# Mutations in a minibinder against a Kribbella DUF6817 protein

The target was a DUF6817 domain-containing protein from Kribbella.

Target sequence: MSTFEDLGSLLLVRGADELDHAGGTLYVHLHRVAKRLSSLGASDTLVLAGLAHAAYGTDGFPTHLFDWQHERPVLEAVVGPEAEQLVYRYGACERETTWRDLAEHHTVTDRFTGTSEELSTSELRDFVDLTIVNELDVLDHAPALEPKLRPYLQELVPRWRSLASPSVLADAQRVLGF

Starting binder sequence: SEEEEEIEKLVEEAAEVLEEVIEELEEELGAKLMITNLEVVVKGKEVFIFMRLKIKGKNKKWRVRARAKRENGKRVVDIEVTYPDGSIKKIRR

Every structure and every verdict on binding here came from prediction, not measurement.

## E19W

E19W, in the binder's first helix, underperformed the starting design in silico by a wide margin. The glutamate had only grazed target residues A144, L145 and K148. With tryptophan, the binder could not be placed reliably on the target, so the large indole may have been hard to accommodate here. The starting design remained the current lead.

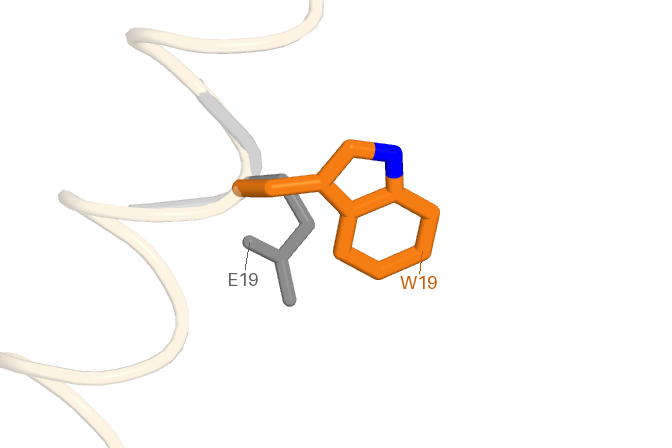
E19W with the old binder laid onto the new pose, the old side chain gray and the new one orange; target residues, blue in the close-ups, are too distant to appear here. The close-ups each come from a single predicted structure, whose polar contacts are dashed; only those that persist from model to model count as bonds in the text.

## M34V+I35K

The predicted effect of M34V+I35K, in the first strand, was strongly negative. Binder M34 had rested against target P151 and Y152, while I35 had nestled among target L145, K148 and L149 and shared a backbone hydrogen bond with K148. No dependable binding mode emerged for the variant. A positive charge in this largely nonpolar setting was a plausible cause, although the pair did not separate it from the loss of methionine.

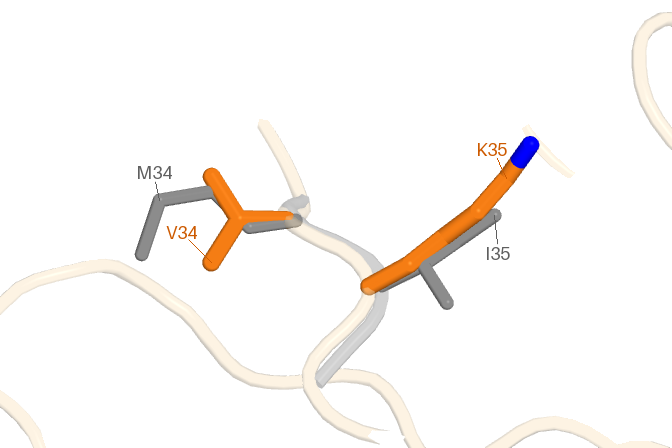
M34V+I35K with the old binder overlaid on the new pose and no target residue near enough to draw.

## T36W+L38I

T36W+L38I, further along that strand, was heavily disfavored by the calculation. Binder T36 had touched target Y152, and L38 had made hydrophobic contact with target V138 and L145. The new complex was too uncertain to interpret. Either the bulk of tryptophan or isoleucine's branch near the backbone could have spoiled the fit.

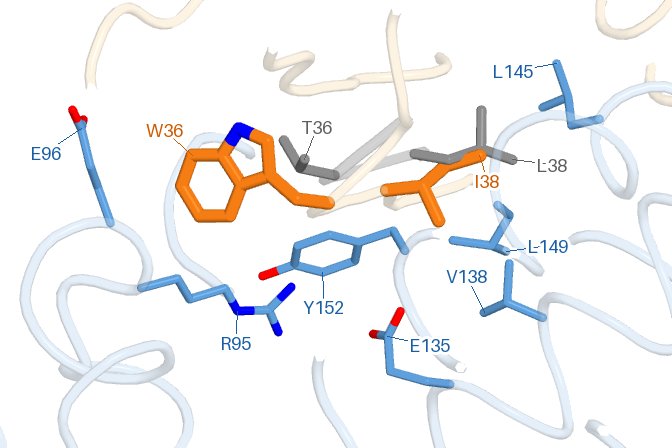
T36W+L38I with target residues including V138, L145, L149 and Y152.

## I35K+W62L

I35K+W62L was predicted to be very harmful. Binder W62, in the third strand, had no lasting contact with the target, though it may have supported the binder's fold. Both variants containing I35K lacked a reliable placement, which cast suspicion on losing isoleucine's fit against target L145, K148 and L149, without proving it responsible.

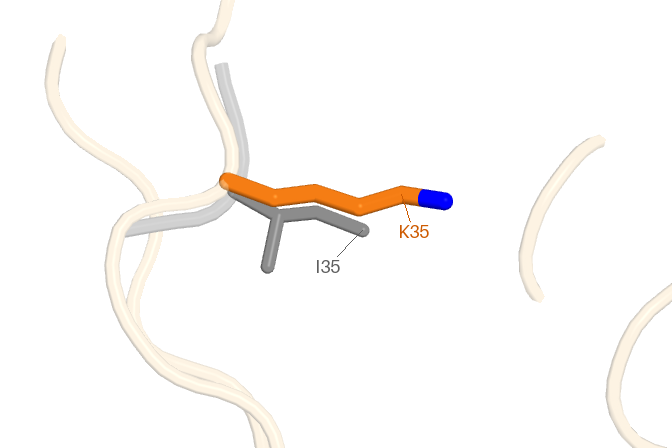
I35K with the old binder superimposed on the new pose and no target residue within drawing range.

## E19Y

E19Y far outperformed the starting design in silico and became the current lead. Where glutamate had hardly reached the target from the first helix, tyrosine lay against target P147 and K148, and binder E23 gained a salt bridge to K148. An aromatic ring can cover both a proline ring and the hydrocarbon stretch of a lysine. Given the tryptophan result, ring size and shape probably mattered too.

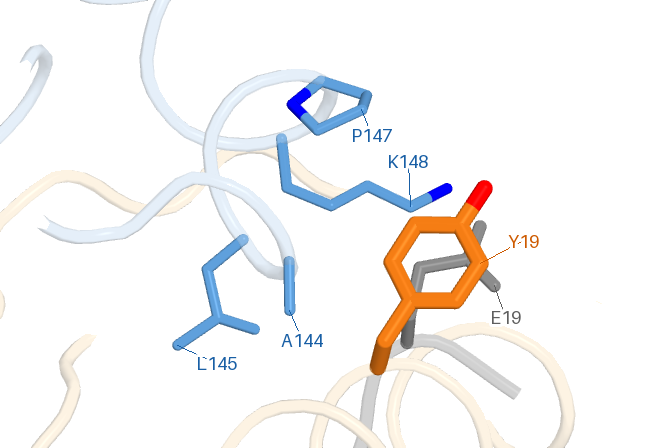
E19Y beside target A144, L145, P147 and K148.

## K56R

The loop mutation K56R was predicted to be harmless but offered no clear gain, and it was not kept. Lysine had only brushed target E155, whereas arginine leaned on it and formed a salt bridge. An ion pair at the edge of an interface may repay little more than the cost of shedding water.

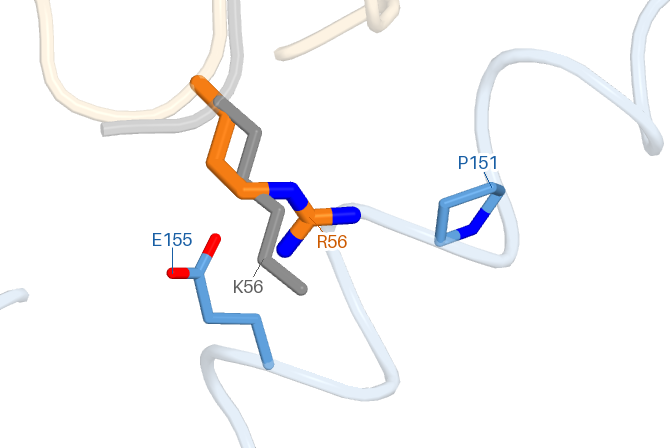
K56R near target P151 and E155.

## V17I+E39V

The V17I+E39V variant was predicted to bind far more weakly than the current lead. Binder V17, in the first helix, had made no consistent target contact, but first-strand E39 had hydrogen-bonded to target T58 and lain against F61. Valine cannot form that side-chain bond, which may explain why no trustworthy complex was obtained. An effect of V17I on the fold could not be excluded.

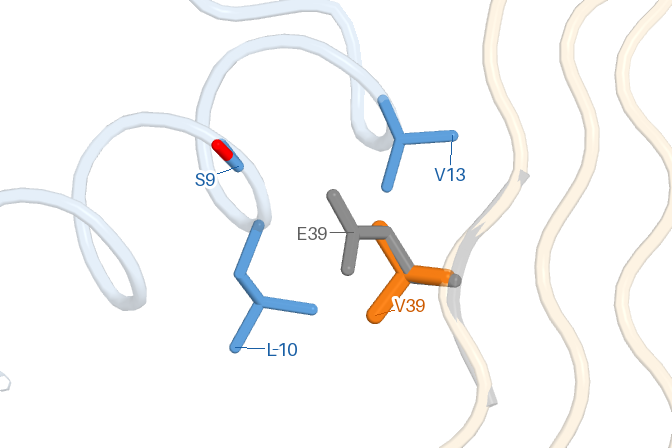
E39V with the old binder laid onto the new pose, showing target S9, L10 and V13.

## V41W+V42G

The calculation strongly favored V41W+V42G, and both first-strand mutations joined E19Y in the current lead. Binder V41 had contacted target F61, and the larger tryptophan reached T63 as well. Glycine at position 42 gave up valine's packing against target D20 but retained the backbone hydrogen bond to it. Broader aromatic coverage was one possible explanation and extra room or flexibility from glycine another, since neither mutation was tested alone.

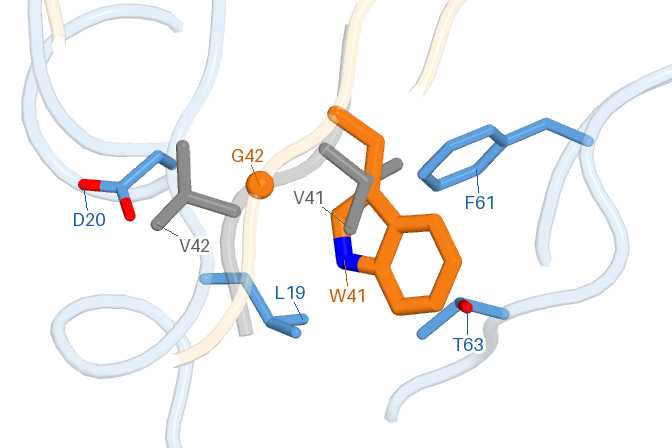
V41W+V42G with target L19, D20, F61 and T63.

## A15M+Y19W

A15M+Y19W, on neighboring turns of the first helix, had a large negative predicted effect. Binder A15 had sat against target L145, and Y19 against target P147 and K148. With both side chains enlarged, the binder found no well-defined position. Crowding along this helix face seemed likely, in keeping with the earlier tryptophan at position 19.

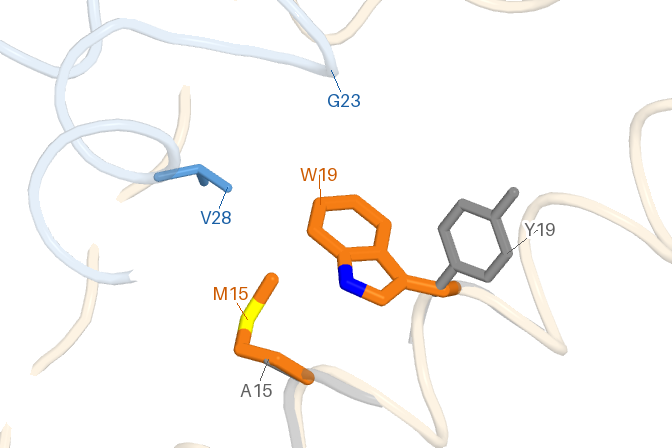
A15M+Y19W with the old binder overlaid on the new pose, showing target G23 and V28.

## N37Q+K61I

N37Q+K61I performed about as well as the current lead in silico and was not adopted. In the first strand, glutamine preserved the hydrogen bond to the backbone of target D59 but simply rested on target R95 instead of bonding to it. The binder's loop position 61 lost contact with target E96, while binder K54 gained a salt bridge to that residue. These exchanges may have balanced out.

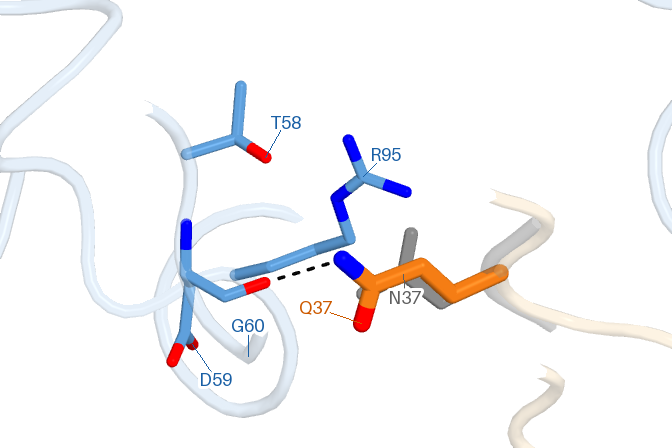
N37Q among target T58, D59, G60 and R95.

## M51T

The predicted effect of M51T, in the second strand, was neutral, and methionine was retained. The shorter threonine no longer reached target L145, but binder L18 now did, perhaps making up the loss. Binder K54 also came near the like-charged target R100, with no evident net penalty.

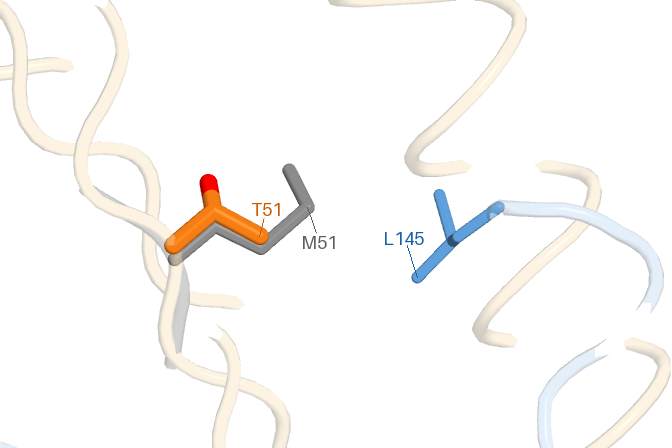
M51T next to target L145.

## L33F+M34Q

L33F+M34Q greatly underperformed the current lead in silico. Binder loop residue L33 had skimmed target K148, and M34 had covered target P151 and Y152; neither replacement held a steady contact. Binder A15 and I22 also lost their packing, and Y19 left target P147, though it gained hydrogen bonds to the target backbone. Polar glutamine may have suited the two rings poorly, but phenylalanine could also have disturbed the fit.

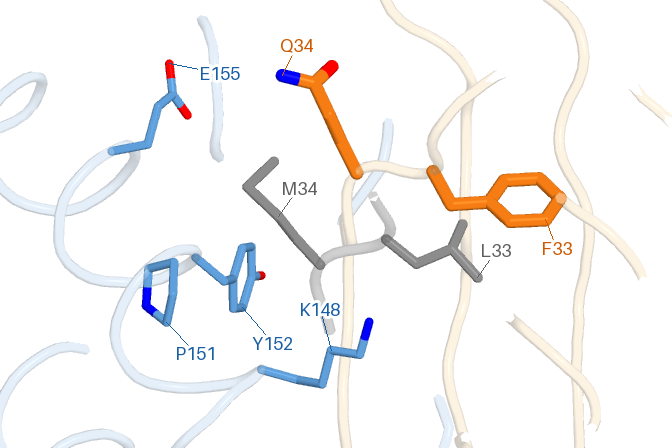
L33F+M34Q with target K148, P151, Y152 and E155.

## Y19W

Y19W alone was strongly disfavored by the calculation. Tryptophan contacted target L145 and K148 instead of P147 and K148, and the binder shifted. New contacts with target A144 and Y152 appeared, but binder A15 parted from target L145, and both I22 and E23 lost their hold on target K148. This single mutation suggested that the indole could not replace tyrosine without displacing its neighbors.

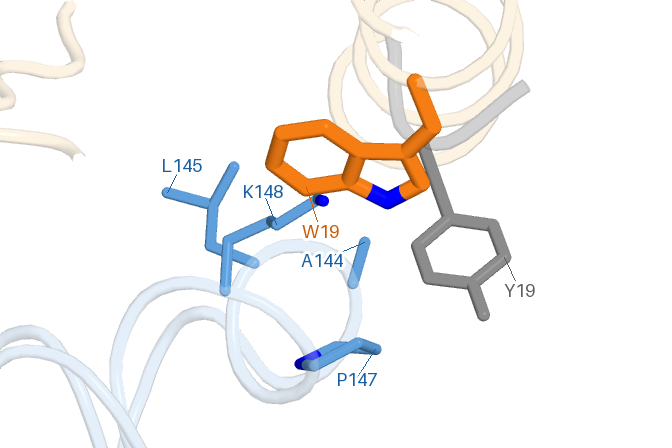
Y19W beside target A144, L145, P147 and K148.

## F50T

With F50T, in the second strand, the binder was predicted to bind much more weakly. Phenylalanine had lain on target G60, which threonine scarcely reached. Glycine leaves its backbone open to a flat ring, so the lost cover probably mattered. A new backbone hydrogen bond from binder V40 to target H21 did not compensate.

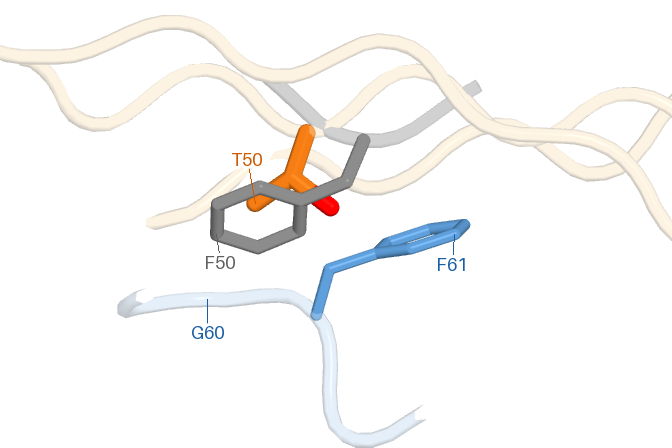
F50T near target G60 and F61.

## E4R+E8Q

E4R+E8Q was predicted to be helpful, and both mutations entered the current lead. The two glutamates, early in the first helix, had made only glancing contact with a target loop. Arginine now rested on target T25, while glutamine touched G23 and hydrogen-bonded to the target backbone at H21, G23 and G24. Unlike a carboxylate, an amide can both donate and accept hydrogen bonds, which may have suited this loop, although each mutation's share was unresolved.

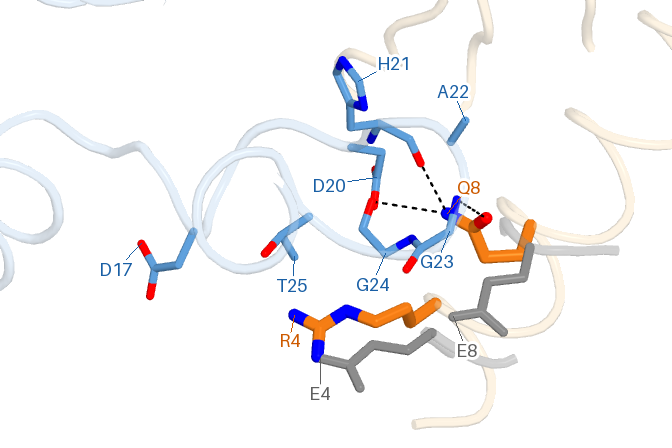
E4R+E8Q with target residues including H21, G23, G24 and T25.

## M34L+V40N

The calculation neither favored nor disfavored M34L+V40N, and this first-strand pair was not carried forward. Leucine maintained methionine's contacts with target P151 and Y152, as a hydrophobic side chain of similar size might. Asparagine stayed against target A22 and added a hydrogen bond to its backbone, without a net gain for the pair.

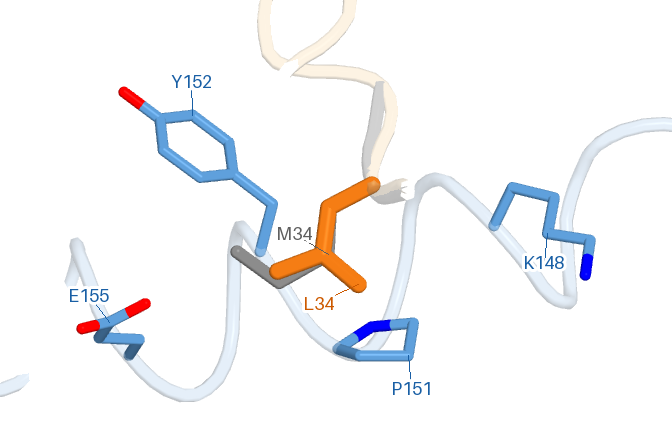
M34L with target K148, P151, Y152 and E155.

## A15E+T36V

A15E+T36V was predicted to be harmless, and the current lead stayed as it was. Glutamate kept alanine's contact with target L145 and also reached target A142, so helix position 15 did not strictly require a tiny residue. Valine, close to threonine in shape, still met target Y152, suggesting that the hydroxyl was dispensable.

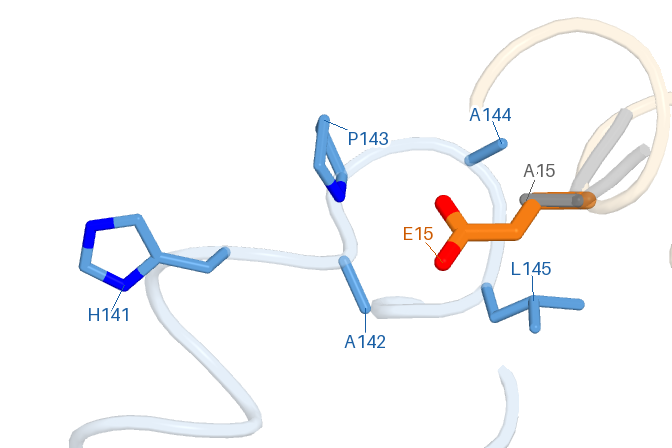
A15E beside target residues H141 through L145.

## M34I

M34I underperformed the current lead in silico and was not kept. Isoleucine held on to target Y152 but lost P151, whereas methionine and leucine had each reached both. This strand position therefore seemed sensitive to shape as well as hydrophobicity, with branching near the backbone a likely handicap.

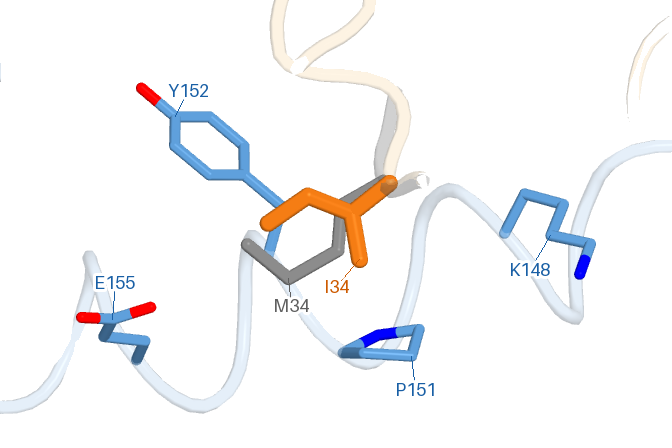
M34I with target K148, P151, Y152 and E155.

## E4R+E8Q+E19Y+V41W+V42G

The best design overall carried E4R+E8Q+E19Y+V41W+V42G. It far outperformed the starting design in silico, and its interface was predicted with confidence.

Final binder sequence: SEEREEIQKLVEEAAEVLYEVIEELEEELGAKLMITNLEVWGKGKEVFIFMRLKIKGKNKKWRVRARAKRENGKRVVDIEVTYPDGSIKKIRR

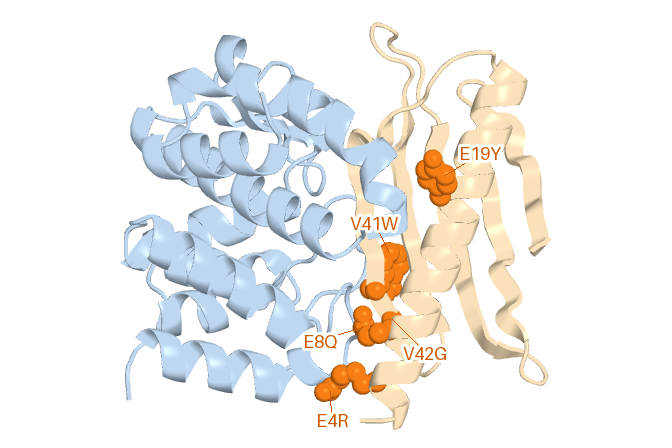
The whole final complex, with the target pale blue, the binder pale orange and the side chains that differ from the start as orange spheres.

## What the predictions favored against this target

Along the target's helical stretch from L145 to Y152, the predictions favored closely fitted, mostly nonpolar side chains. Binder position 19 did best with tyrosine against target P147 and K148, and position 34 with methionine, or apparently leucine, spanning target P151 and Y152. Binder I35 and L38 extended this surface, though they were only changed in pairs, and E26 formed a salt bridge with target K148.

At the target loop from T58 to T63, the calculation favored aromatic cover from binder F50 and from W41 combined with G42. Binder N37, E39 and R52 supplied polar partners for target T58, D59, R95 and E96. At the target loop from D20 to T25, it favored binder R4 together with Q8, whose amide bonded to the target backbone.

The clearest predicted liabilities in the binder were tryptophan at 19, threonine at 50 and, less severely, isoleucine at 34. Pairs containing I35K, along with T36W+L38I, V17I+E39V and L33F+M34Q, were also strongly disfavored, with individual blame uncertain. An added salt bridge or hydrogen bond did not by itself ensure tighter predicted binding.